The starting design is an antibody Fv that sits across helices and neighbouring strands of a winged helix-turn-helix domain-containing protein from Nitrincola. Every structure and outcome here is computed, and none comes from a measurement.

The target: MTDTYHSTDLSLTAQRSRLLKHFVIIGHVSTIEARDELNIMHPAGRVMELRDAGFIIPMVWEWQDDHNGRPHKIGRYHYFGARACLRKRLAEVLA

The starting Fv: VH: EVQLQQSGAELVKPGASVKLSCKASGYTFTDYHMHWVKQRPGQGLEWIGLIVPRLEVAYYNEKFKTRATLTVDKSSSTAYMQLSSLTSEDSAVYYCARIDPPSRYNYLDVWGTGTTVTVSS VL: QIVLTQSPALMAASPGEKVTITCSVSSSVRYSYLHWYQQKSETSPKPWIYGTSNLASGVPIRFSGSGSGTSYSLTISSLEAEDAATYYCQQFPRYVLTFGGGTKLEIK

Computed backbone of the complex, before any changes:
Amino acid sequence: MTDTYHSTDLSLTAQRSRLLKHFVIIGHVSTIEARDELNIMHPAGRVMELRDAGFIIPMVWEWQDDHNGRPHKIGRYHYFGARACLRKRLAEVLA
Amino acid sequence: EVQLQQSGAELVKPGASVKLSCKASGYTFTDYHMHWVKQRPGQGLEWIGLIVPRLEVAYYNEKFKTRATLTVDKSSSTAYMQLSSLTSEDSAVYYCARIDPPSRYNYLDVWGTGTTVTVSS
Amino acid sequence: QIVLTQSPALMAASPGEKVTITCSVSSSVRYSYLHWYQQKSETSPKPWIYGTSNLASGVPIRFSGSGSGTSYSLTISSLEAEDAATYYCQQFPRYVLTFGGGTKLEIK
């Protein structure tokens, strides 16, 4: 079985797990990248739910051009950590 | 000055385990991810995995997942890689190297000095 | 599984010549940058070009990087003897940090 990164599951639990794995491995994601690469329908909502669970995820604004070359301000979320009680959940997501 | 100082050369027998160290200095150890990379003689670079020191969680290349263990000691700013069930194919130079997680580019900006492991009967 | 293929694997060129080495990626991954490392004999690799086209600190301006999608290159506009080294490309696609096979550049 070689399909180790594959999910069309749009459940909120699956979206949060994909986002958390990405945060731990890569360290950050923009709202556009989350939609395009992680199939996260509403990244801000998923991040809010993770913050409520105890994950530390500040956002930084950055400028990116749209398809027409016009600059837009987009959010990039950065992963700074979690409360210690969440380490086991992080290990399970990476398993 | 940012430095990753790795432990000295290891000569080990097949079937044994080895634990390599990588001591970081000149930066805040828990702010960066630590990666491990293998290079066999005359060959290219192969990624083993990473560890997130602040969280003490590791993520591995599937090829190494069953034999490699990445750990850290935050109090000494030291990362470790243990590799078990050694064979001659594990004879290589092993590097630690860091990535700045806030950086959008995710490249290995500082490399350790390397540790040569020789597996011989 | 994403594969990075470098070409040529080995080359030699004379001082002053323009050198181009390539890195082909088996399939494109959006938002994934390609990086280059220089490794001289018996030393650790050093970051050389990051984010496809940005020179790392201390890298001479005769080096440049370009590319997108599945095709990337590193170019030396006028080769100098100190540029003899092995060059590796790298991406981090789908959580598997991946290197090319390397291009060994020698001076004639």

Binder residues carry H: or L: for the heavy or light chain, numbered sequentially along each. Target residues have no prefix.

H:Y59, L:F92 and L:Y95 gather around the target helix bearing I25 and I26. On one flank, H:L55 and H:V57 of CDR-H2 meet L90 and L94, respectively. On the other, L:R30 and L:Y31 of CDR-L1 face an acidic stretch around D36. From CDR-H3, H:R104 forms a salt bridge with E62.

Is H:R54Q an improvement over the starting design? Yes, it is predicted to bind better, and it becomes the baseline for further mutations. The CDR-H2 arginine hydrogen-bonds to the backbone of F80, while glutamine only grazes A82 and R87. Elsewhere, L:R30 gains a backbone hydrogen bond to E37 and L:Y31 lets go of D36. These contacts don't readily explain the gain.

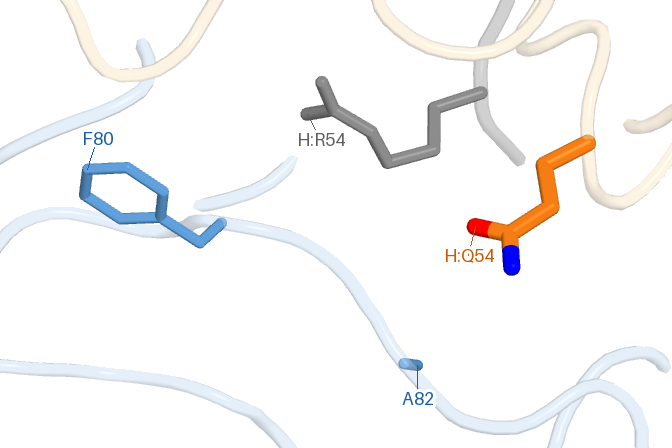
H:R54Q near F80 and A82, with the old side chain in gray, the new one in orange and target residues in blue. Dashes in these pictures mark polar contacts in a single prediction; some don't hold up in repeat predictions, and the text doesn't count them.

Can L:Y95R be regarded as beneficial for engaging the target? No, it is predicted to be detrimental. This CDR-L3 tyrosine lies against K21, H22, I25 and I26 and hydrogen-bonds to H22. Arginine finds a salt bridge with D3 and a hydrogen bond to T4, but loses H22 and brings positive charge close to K21, costs that probably outweigh the new bonds.

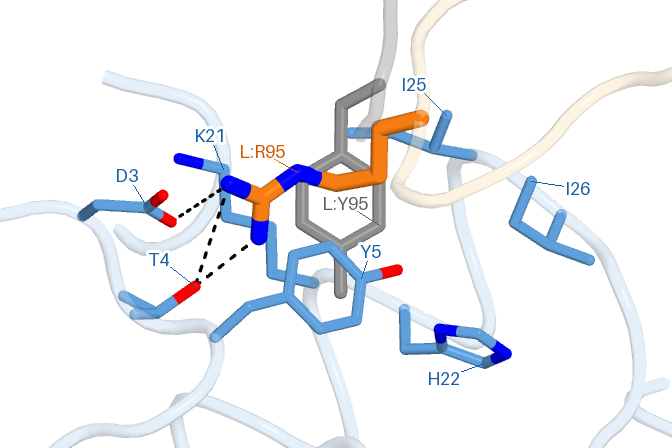
L:Y95R among D3, T4, K21, H22, I25 and I26.

Would H:L55T be a gain or a loss for binding? A predicted loss. Leucine rests on R87 and L90, and its backbone hydrogen-bonds to R87. Threonine keeps only L90, suggesting that a shorter, more polar side chain covers this helix less well.

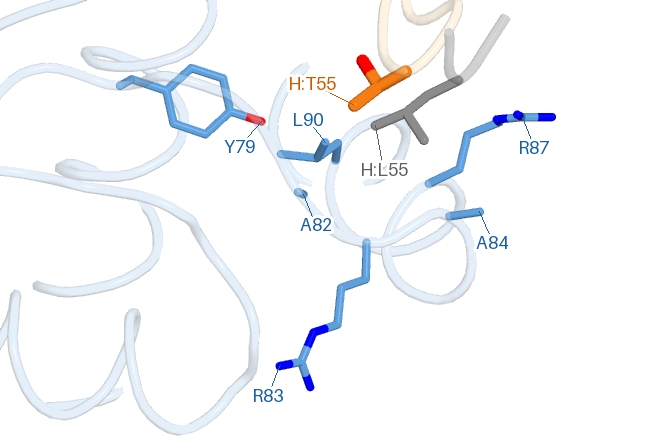
H:L55T beside Y79, R87 and L90.

Should L:Y31V be considered a gain-of-binding mutation? No, computed binding is about the same, so the baseline stays. Tyrosine reaches H22, I26, E33 and E37, and valine only E33. The ring's extra contacts apparently add little.

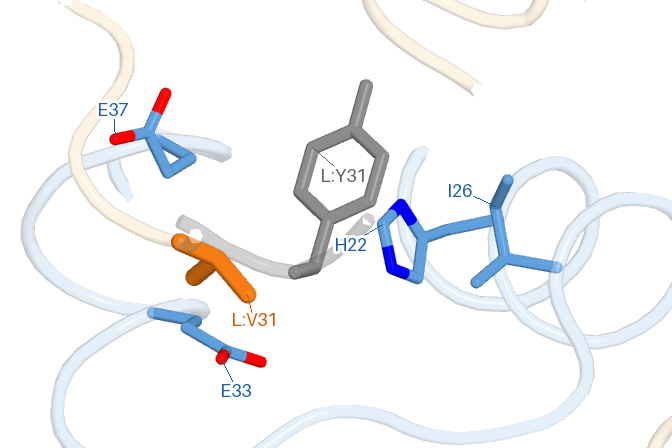
L:Y31V with H22, I26, E33 and E37.

Is H:P102E + L:Y31F an improvement over the baseline? No, it's predicted to be on par and is not kept. In CDR-H3, glutamate touches F80 as proline does, but the backbone hydrogen bond to H78 disappears. Phenylalanine keeps E33 while trading H22, I26 and E37 for I32 and D36. The mutations could each be neutral, or they could offset one another.

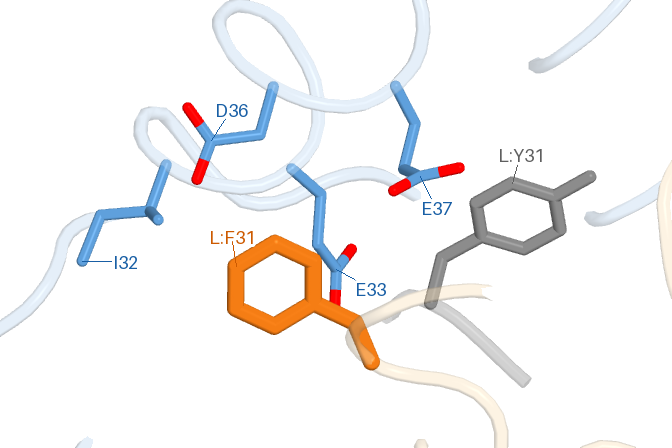
L:Y31F near I32, E33, D36 and E37, with the old binder laid onto the new pose.

Can H:L55Y + H:N106Q be called beneficial? No, the pair is detrimental to modelled binding. Tyrosine keeps L90, adds V24 and L94 and hydrogen-bonds to Y79, but gives up R87. Glutamine preserves the CDR-H3 asparagine's hydrogen bond to the I26 backbone, while nearby H:P102 loses H78 and F80. The larger side chains may unsettle the fit, though neither can be blamed alone.

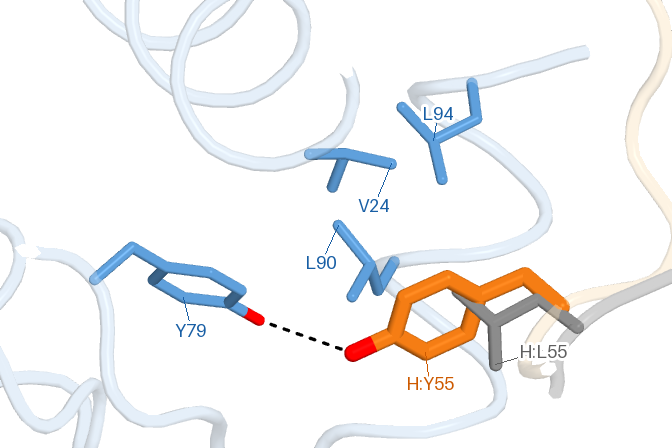
H:L55Y among V24, Y79, L90 and L94, with the old binder laid onto the new pose.

Would H:Y59D + L:F92N be a gain or a loss? A large predicted loss. In the baseline, H:Y59 leans on K21, I25 and L94, and L:F92 covers I25 and I26. The new design cannot be placed reliably on the target, so its contacts are unknown. Swapping both rings for small polar groups plausibly strips the isoleucines of hydrophobic cover.

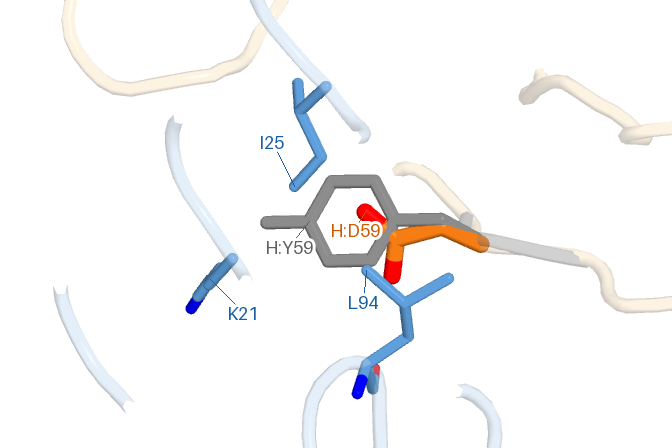
H:Y59D beside K21, I25 and L94, with the variant laid onto the earlier design's pose.

Should L:Y31Q + L:Y95T be considered a gain-of-binding design? No, it is expected to bind far worse. Both tyrosines touch H22 and I26 in the baseline, and without them no trustworthy bound arrangement emerges. The earlier single mutations make L:Y95 the likelier source of trouble, but this pair doesn't isolate it.

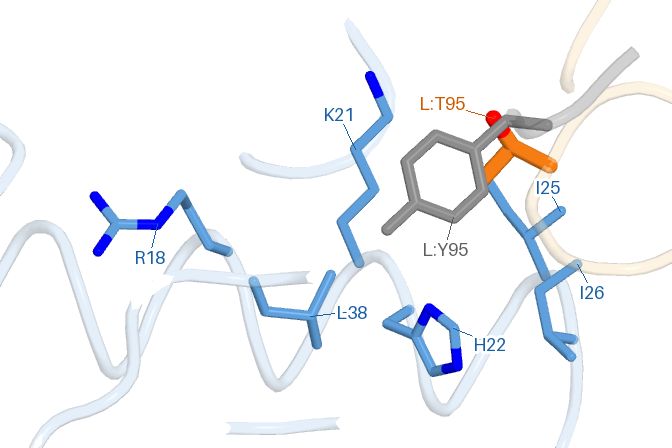
L:Y95T near K21, H22, I25 and I26, with the variant laid onto the earlier design's pose.

Is H:V57L + H:S103T an improvement over the baseline? Yes, a predicted improvement, and both mutations join H:R54Q in the new baseline. Valine touches A91 and L94, and the longer leucine extends that contact to R87 and L90. In CDR-H3, serine only brushes H28, whereas threonine hydrogen-bonds to it through its backbone. L:R30 also gains a salt bridge with E37, and L:Y31 regains its hydrogen bond to D36. Fuller hydrophobic packing and a better-seated loop could both contribute.

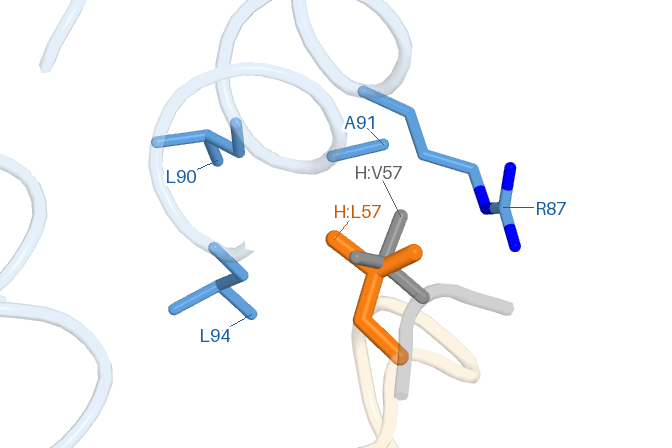
H:V57L alongside R87, L90, A91 and L94.

Can H:L55F + H:A58T be regarded as beneficial? No, it is computed to be detrimental. Phenylalanine keeps V24 and L90 and adds A91 and L94, but loses the backbone hydrogen bond to R87. Alanine skims L94, and its threonine replacement finds no lasting partner. The binder shifts, with H:E56 losing its own backbone bond to R87 and H:L57 slipping off R87 and L90. The ring may be crowding out its neighbours.

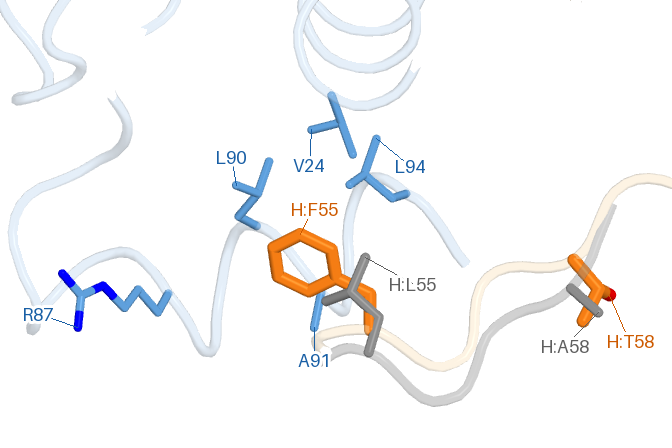
H:L55F + H:A58T near V24, R87, L90, A91 and L94, with the old binder laid onto the new pose.

Would H:L55I + H:N106S be a gain or a loss? Neither one is predicted, so the baseline stands. Isoleucine reproduces leucine's contacts with V24, L90 and R87, as suits a similar aliphatic side chain. Serine gives up asparagine's hydrogen bonds to I26 and H28, which suggests they are dispensable in this pairing.

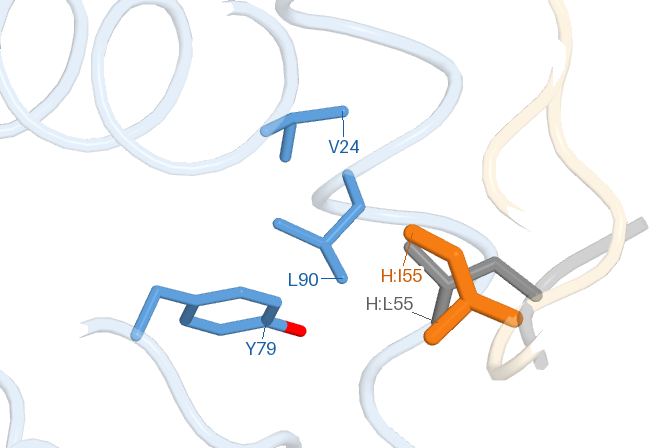
H:L55I with V24, Y79 and L90.

Should H:Q54R be considered a gain-of-binding mutation? No, its predicted effect is neutral, and glutamine stays. Glutamine lightly touches F80 and G81, while the restored arginine settles on nothing. Since this reversal doesn't undo the earlier gain, the position's effect may depend on its surroundings.

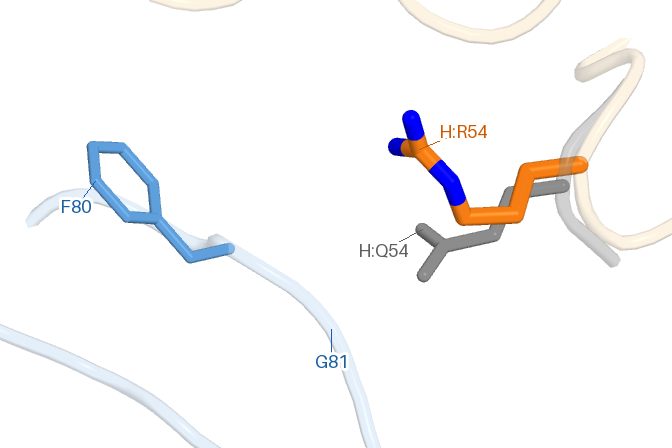
H:Q54R next to F80 and G81.

Is L:Y31N an improvement over the baseline? No, modelled binding is on par, and tyrosine is retained. The ring spans I32, E33, D36 and E37 and hydrogen-bonds to D36. Asparagine touches only E33, hydrogen-bonding to it, and L:R30 loses its salt bridge with E37. Again, this acidic flank seems to accept a smaller residue.

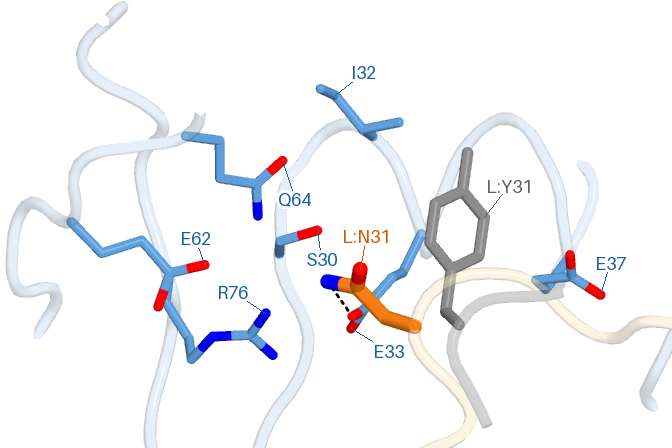
L:Y31N among I32, E33, E37 and neighbouring target residues.

Can H:L57R be called beneficial for binding? No, it is predicted to be detrimental. Leucine's packing along R87, L90, A91 and L94 gives way to a hydrogen bond with the L94 backbone, and H:L55 and H:E56 lose their backbone bonds to R87. A positive side chain probably suits this largely hydrophobic surface poorly.

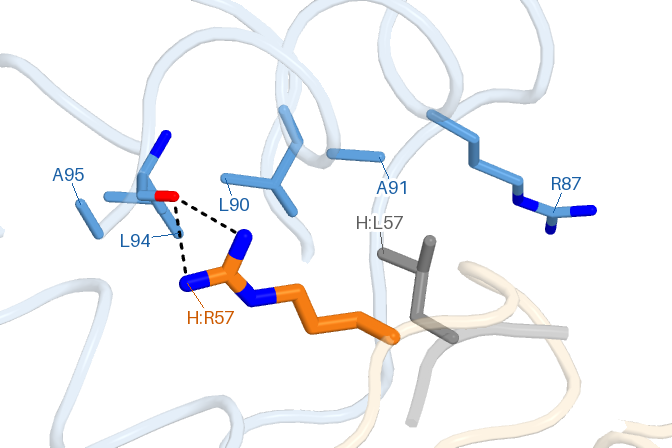
H:L57R alongside R87, L90, A91, L94 and A95.

Would H:P102H be a gain or a loss for binding? A predicted gain, and it is kept. Histidine rests on F80 just as proline does, so the direct contact explains little. Elsewhere, H:H33 gains a hydrogen bond to the I25 backbone and H:N106 settles against H28. The loop may sit better, but simply removing proline may not suffice, since the design containing H:P102E shows no gain.

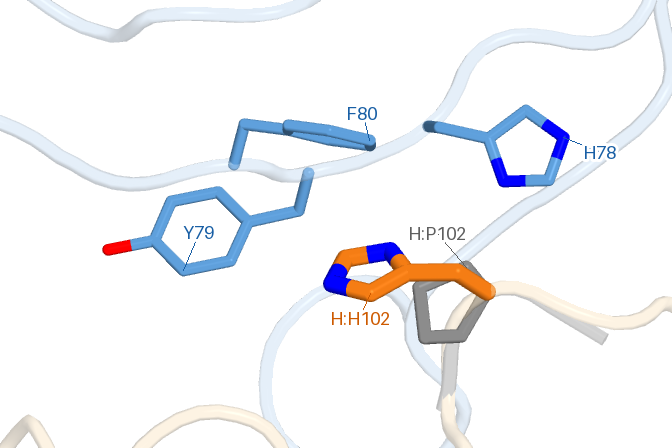
H:P102H beside H78, Y79 and F80.

The best design overall is H:R54Q + H:V57L + H:P102H + H:S103T. It is predicted to bind far better than the start, with a confidently modelled interface.

Its sequence: VH: EVQLQQSGAELVKPGASVKLSCKASGYTFTDYHMHWVKQRPGQGLEWIGLIVPQLELAYYNEKFKTRATLTVDKSSSTAYMQLSSLTSEDSAVYYCARIDPHTRYNYLDVWGTGTTVTVSS VL: QIVLTQSPALMAASPGEKVTITCSVSSSVRYSYLHWYQQKSETSPKPWIYGTSNLASGVPIRFSGSGSGTSYSLTISSLEAEDAATYYCQQFPRYVLTFGGGTKLEIK

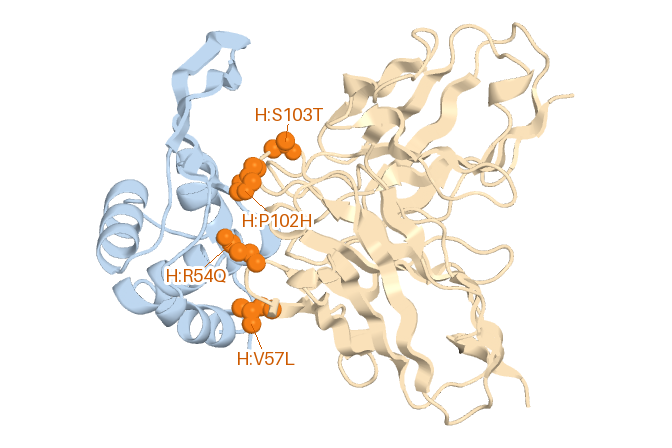
The whole final complex, with the target in pale blue, the binder in pale orange and side chains that differ from the start as orange spheres.

What does this target want from a binder? The predictions favor aromatic cover around I25 and I26, from L:Y95 and, judging by their joint replacement, H:Y59 and L:F92. Along the helix from R87 to L94, they favor medium aliphatic side chains: leucine or isoleucine at H:55 and leucine at H:57, with the backbone hydrogen bonds to R87 intact. In CDR-H3, the preferred design sets histidine at H:102 against F80 and threonine at H:103 beside H28, although that threonine is never tested alone.

L:31 tolerates several side chains despite its broad contacts, while the salt-bridging L:R30 and H:R104 remain untested. The predictions argue against arginine at H:57 or L:95, threonine and probably bulky rings at H:55, and above all small polar residues in place of the aromatics around I25 and I26.